# Antibody mutants against a Microgenomates ATP-cone protein

The binder, an antibody Fv, covered a largely helical surface of an ATP-cone domain-containing protein from the Microgenomates group. Lysines and arginines lay beside aromatic and aliphatic side chains on this surface. All structures were computed rather than measured, and each reported effect rests on a model's assessment of the predicted interface.

Target sequence: MKLWYDIEAMELMIRKRNGNLEPYDAEKIVRVTTAAGLRPIDASELAEKVTRWIELQAKKNPQVTSIQIRDKVFKELEKVNKYASGLYAWYQNLKDKKYTARD

Starting design: VH: QVQLQQSGAEVKKPGESLKISCKGSGYSFTLHPIGWVRQMPGKGLEWMGIIDPDESSSRYSPSFQGQVTISADKSISTAYMQWSSLKASDTAMYYCARDGELDEDDDLGDPLFAFDIWGQGTMVTVSS VL: DIQMTQSPSTLSASVGDRVTITCRASQSIGNELAWYQQKPGKAPKLLIYQAYTLQSGVPSRFSGSESGTEFTLTISSLQPDDFATYYCQQILKLPLTFGQGTKLEIK

Numbering is sequential along each chain, not by an antibody scheme. Binder residues carry VH or VL, and unprefixed residues belong to the target. Each mutant was made from and compared with the reference, the best design up to that point.

## VH L108→F

VH L108, in CDR-H3, packed against K28, I29 and I69. Phenylalanine here was predicted to diminish binding. The ring reached S66 and R70 but left I29, and VH D105 lost its salt bridge to R102, suggesting that the extra bulk shifted the loop.

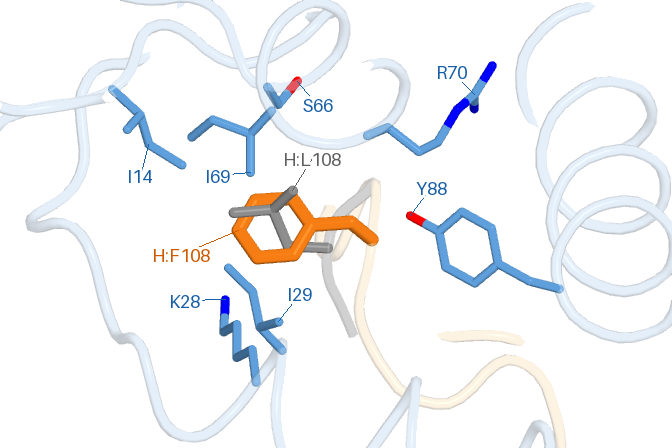
VH L108→F near K28, I29, I69 and R70, with the old side chain gray, the new one orange and target residues blue. Each close-up shows one of several predicted models, with close polar atoms joined by dashes; the text goes by what most predictions agree on, which may be fewer bonds.

## VH D52→S/D105→Y

VH D52, in CDR-H2, touched W90 and L94 and paired with K97. VH D105, in CDR-H3, paired with R102 and made a backbone hydrogen bond with K16. Predicted binding was far weaker, and the model could not place the antibody reliably. Removing two acidic partners of basic residues may explain this, although their shares are unknown.

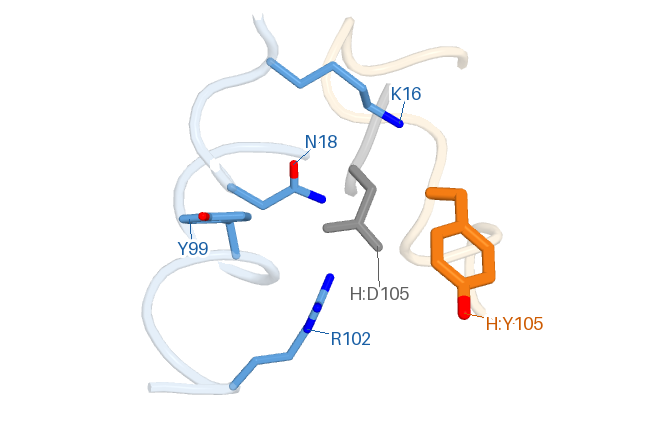
VH D105→Y, laid onto the reference's pose, near K16, N18, Y99 and R102.

## VH G109→Y/D110→G

In CDR-H3, VH G109 made a backbone hydrogen bond with K95, and VH D110 formed a salt bridge with R31. The modelled interface deteriorated. Tyrosine kept the backbone bond and rested on K28, while the new glycine only grazed K95. Leaving R31 without its acidic partner was a plausible cost.

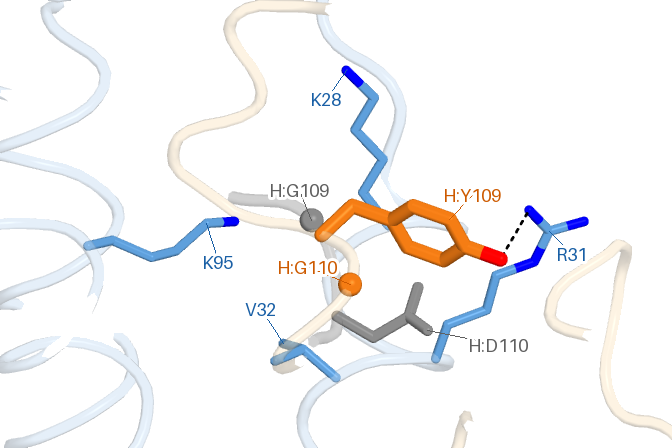
VH G109→Y/D110→G near K28, R31, V32 and K95.

## VH D54→S/F113→L

VH D54, in CDR-H2, formed a salt bridge with K97, whereas VH F113, in CDR-H3, had no lasting target contact. The pair was predicted to impair binding. Serine still touched K97 and hydrogen-bonded to it, and leucine stayed clear of the target. Either the lost charge or altered support for the loop could have been responsible.

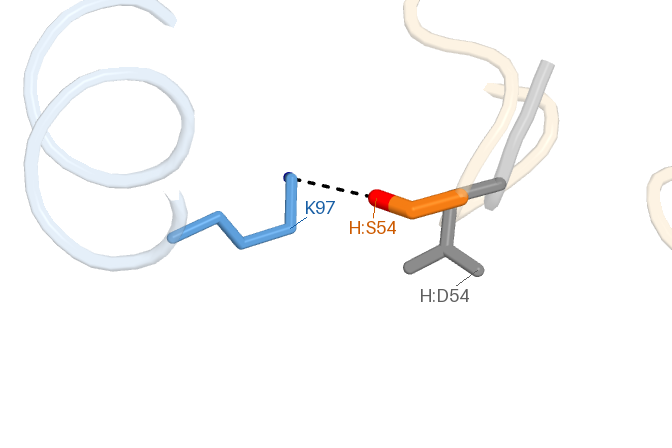
VH D54→S beside K97.

## VH D106→Y/P111→S

Within CDR-H3, VH D106 paired with K28, made a backbone bond with K95 and sat near the like-charged E22. VH P111 lay against Y91. The modelled interface deteriorated sharply, leaving no trustworthy arrangement of the complex. Losing a salt bridge and proline's backbone restraint together may have unsettled the loop.

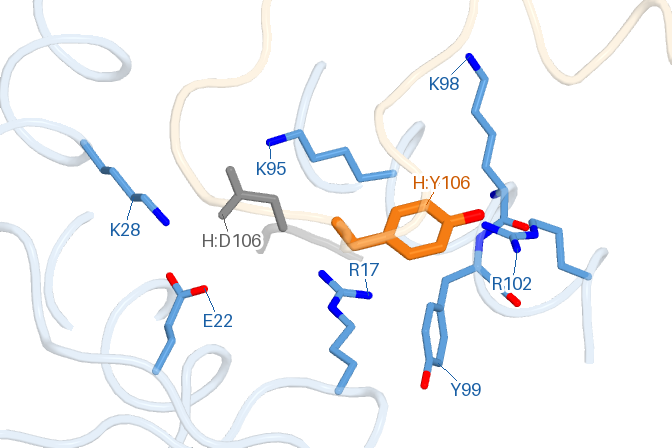
VH D106→Y near E22, K28, K95 and Y99.

## VH D52→L/R59→V

In CDR-H2, VH D52 contacted W90, L94 and K97, while VH R59 lay across L87 and W90. Predicted binding was weaker. Leucine retained only W90 and valine only L87. These nonpolar replacements apparently could supply neither the charge for K97 nor arginine's reach.

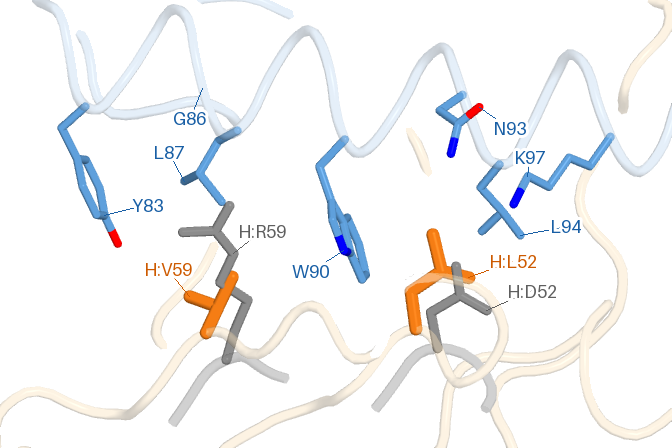
VH D52→L/R59→V near L87, W90, L94 and K97.

## VH L31→F/L108→F

VH L31, in CDR-H1, touched K97 and A101, and VH L108 sat against K28, I29 and I69. The two phenylalanines were predicted to diminish binding greatly. VH F31 kept only A101, while VH F108 added S66 and R70. The drop exceeded that of VH L108→F alone, suggesting that the ring at VH 31 carried its own cost.

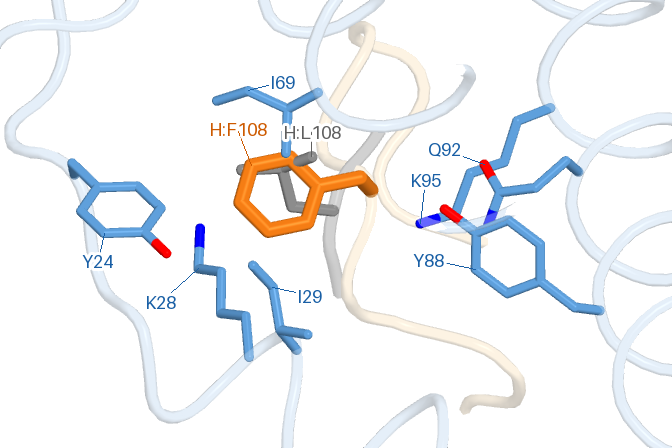
VH L108→F near K28, I29, I69 and Y88.

## VL G30→Y

VL G30, in CDR-L1, made no consistent contact with the target. Tyrosine was predicted to boost binding, and this mutant became the reference. The ring packed against E27 and R31, although VL L92 lost touch with R31. A large side chain probably covered helix surface that glycine had left bare.

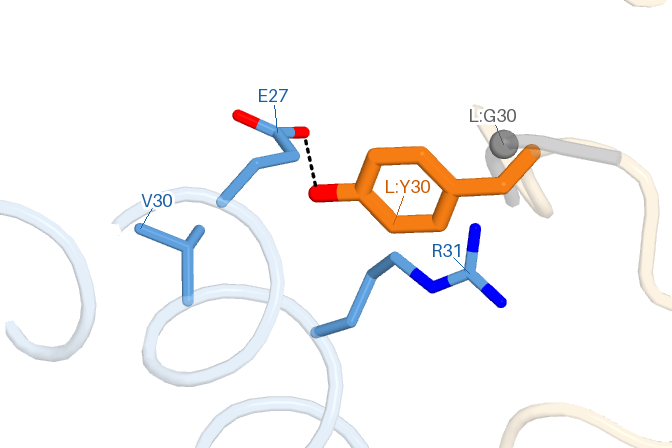
VL G30→Y near E27, V30 and R31.

## VH S57→E

VH S57, in CDR-H2, hydrogen-bonded to W90. With glutamate, the modelled interface deteriorated. The longer side chain touched W90 without that bond, and VH E104 lost its salt bridge to R102. A small hydroxyl seemed better suited to the space beside the tryptophan.

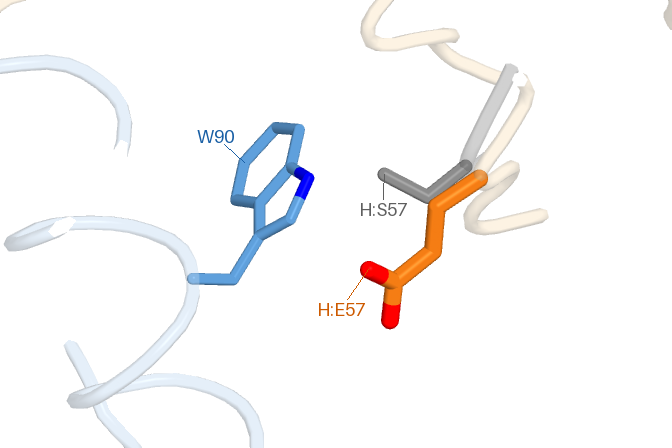
VH S57→E beside W90.

## VH S57→R/VL Y30→R

VH S57 supplied the hydrogen bond to W90, and VL Y30 covered E27 and R31. Two arginines made predicted binding much weaker. VH R57 merely brushed G86, and VL R30 kept only R31. Both lost contacts, and added positive charge may also have been unwelcome on this basic surface.

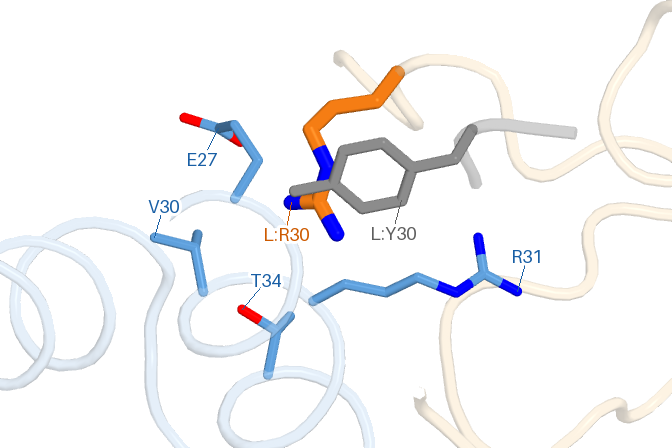
VL Y30→R near E27, V30, R31 and T34.

## VH G109→F/VL Y30→L

VH G109 bonded to K95 through the backbone, while VL Y30 rested on E27 and R31. The combination was predicted to impair binding severely. Phenylalanine met K28 and V32 but lacked the K95 bond, leucine did not reach E27, and VH E104 parted from R102. Shortening VL 30 plausibly contributed, but this mutant could not separate the two mutations.

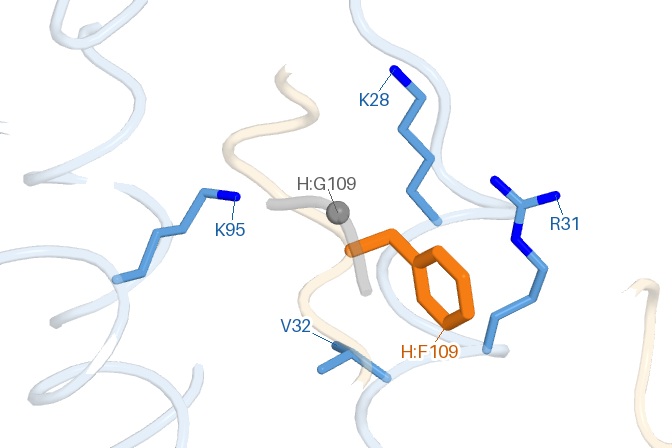
VH G109→F near K28, R31, V32 and K95.

## VH L102→I/VL L92→F

VH L102, in CDR-H3, only grazed K98, and VL L92, in CDR-L3, touched A35. The modelled interface improved, and both mutations entered the reference. Isoleucine packed against K98, phenylalanine spanned R31, T34 and A35, and VL E32 gained contact with R31. Broader coverage of that helix offered a likely explanation, though neither mutation was tested alone.

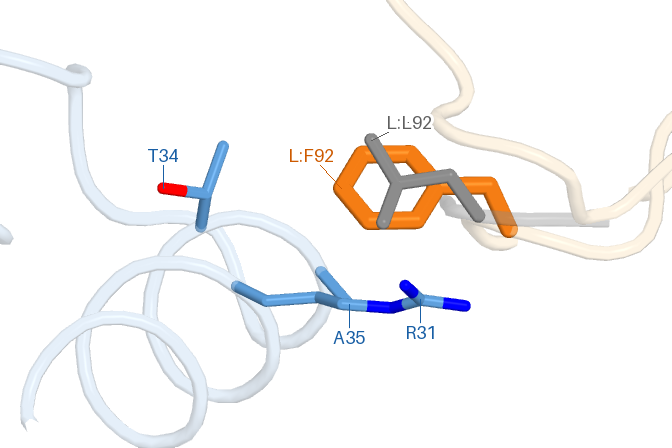
VL L92→F near R31, T34 and A35.

## VH G109→F

VH G109 still held its backbone bond with K95. Phenylalanine alone left predicted binding essentially unchanged and was not kept. It traded that bond for contact with V32. This tolerance suggested that the earlier losses involving VH 109 owed more to the accompanying mutations, although the reference had since changed.

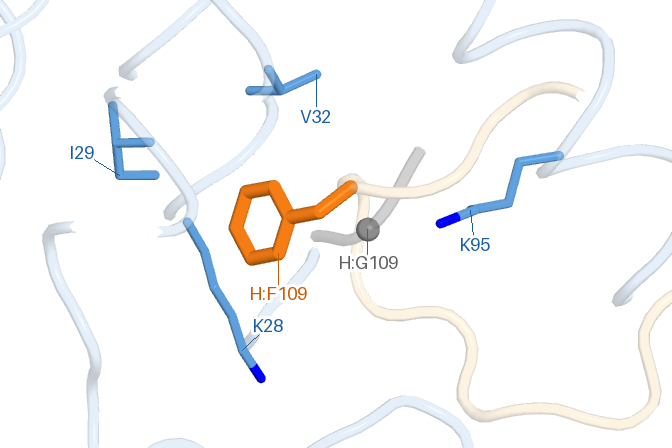
VH G109→F near K28, I29, V32 and K95.

## VH G100→Q

VH G100, in CDR-H3, made a backbone hydrogen bond with K98. Glutamine was predicted to have little effect, so the reference stood. It made no stable target contact, but neighboring VH E101 took up a backbone bond with K98, perhaps compensating.

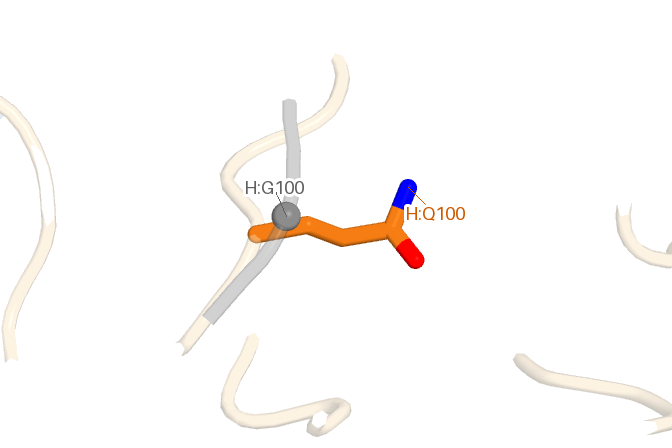
VH G100→Q, with no target residue close enough to be drawn.

## VH E104→Q/VL Y30→T

VH E104, in CDR-H3, touched Y99 and paired with R102. VL Y30 hydrogen-bonded to E27 and packed against R31. Predicted binding was weaker with these replacements. Neutral glutamine scarcely met K98 and R102, and threonine retained only R31. The missing salt bridge, the shorter reach toward E27, or both could account for the decline.

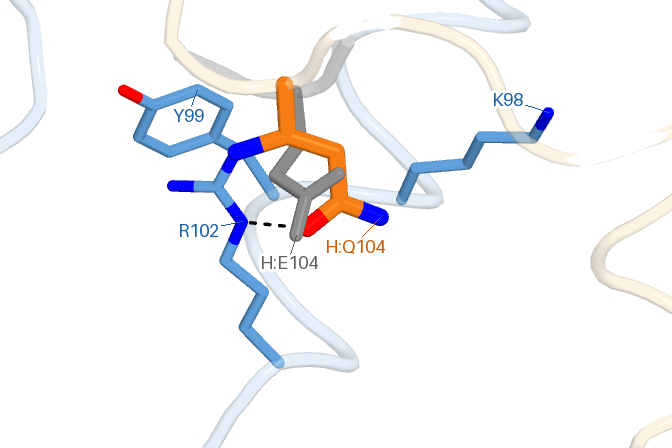
VH E104→Q near K98, Y99 and R102.

## VH E101→Q/VL F92→L

VH E101, in CDR-H3, lay at the edge of K98, while VL F92 covered R31, T34 and A35. These mutations were predicted to diminish binding. Glutamine remained just as peripheral, but leucine only skimmed the ring's three partners, and VL E32 lost R31. The contacts pointed toward the missing ring, without excluding an effect of the lost charge.

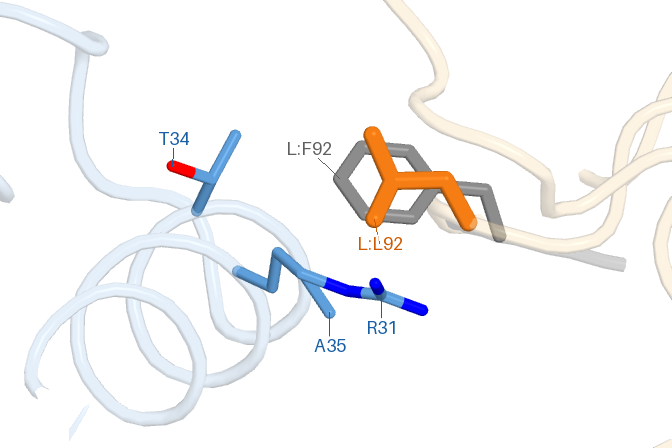
VL F92→L near R31, T34 and A35.

## VH D54→S/I102→V

VH D54 paired with K97, and VH I102 packed against K98. The modelled interface was about as good as before, and neither mutation was carried forward. Serine and valine each still touched their lysine. VH D52 also lost its salt bridge to K97, but VH E55 formed one, suggesting that a neighboring acid could substitute in this setting.

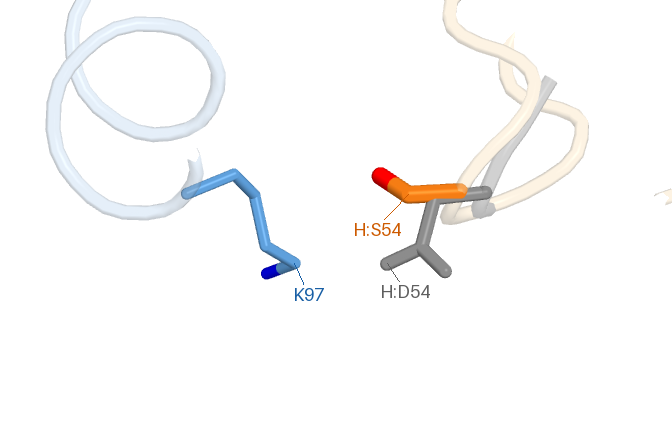
VH D54→S beside K97.

## VH I102→L/P111→N

VH I102 rested on K98, and VH P111 on Y91. The pair was predicted to improve binding and gave the new reference. The restored leucine hardly reached K98, asparagine kept the Y91 contact, and a backbone bond with K95 passed from VH D106 to VH D110. Replacing proline may have let the loop settle differently, but the contacts did not clearly explain the gain.

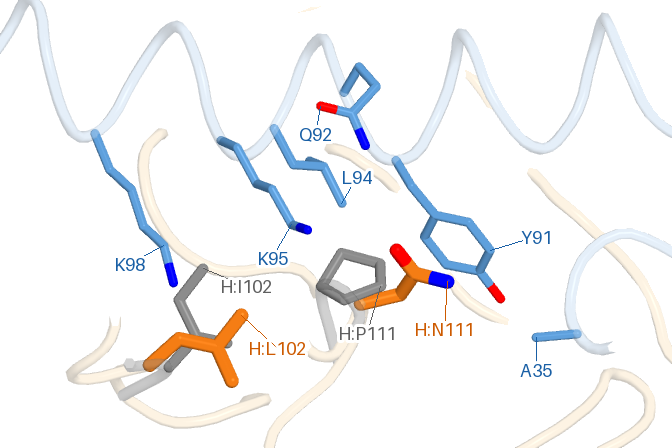
VH I102→L/P111→N near Y91, L94, K95 and K98.

## The resulting design

The last mutant was the best overall. It differed from the start by VH P111→N/VL G30→Y/VL L92→F, with VH 102 back at leucine. Its predicted binding was far stronger than the starting design's, and its interface was modelled with confidence.

Final design: VH: QVQLQQSGAEVKKPGESLKISCKGSGYSFTLHPIGWVRQMPGKGLEWMGIIDPDESSSRYSPSFQGQVTISADKSISTAYMQWSSLKASDTAMYYCARDGELDEDDDLGDNLFAFDIWGQGTMVTVSS VL: DIQMTQSPSTLSASVGDRVTITCRASQSIYNELAWYQQKPGKAPKLLIYQAYTLQSGVPSRFSGSESGTEFTLTISSLQPDDFATYYCQQIFKLPLTFGQGTKLEIK

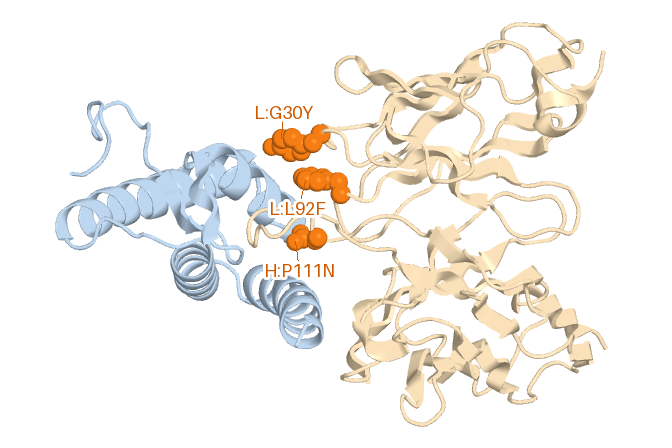
The whole final complex, with the target pale blue, the binder pale orange and side chains that differ from the start as orange spheres.

## What the predictions favor on this target

The predictions favored an acidic CDR-H3 facing the basic residues. In the final model, VH D105 paired with R102, VH D106 with K28, VH D107 with R17 and VH D110 with R31, while the loop made backbone bonds with K95. VH D52 and VH D54 supplied negative charge for K97, although VH D54 could be spared in one mutant where VH E55 stepped in.

Aromatic side chains were favored along the helix from E27 to A35, with tyrosine at VL 30 and phenylalanine at VL 92. Elsewhere, the models preferred leucine at VH 108 against I29 and I69, leucine at VH 31, and a small hydrogen-bonding serine at VH 57 beside W90. The long VH R59 covered L87 and W90, and asparagine at VH 111 maintained contact with Y91.

The predictions argued against phenylalanine at VH 108 or VH 31 and against long charged residues at VH 57. They also disfavored giving up either light-chain ring or leaving a basic target residue without an acidic partner, though much of this evidence came from paired mutations.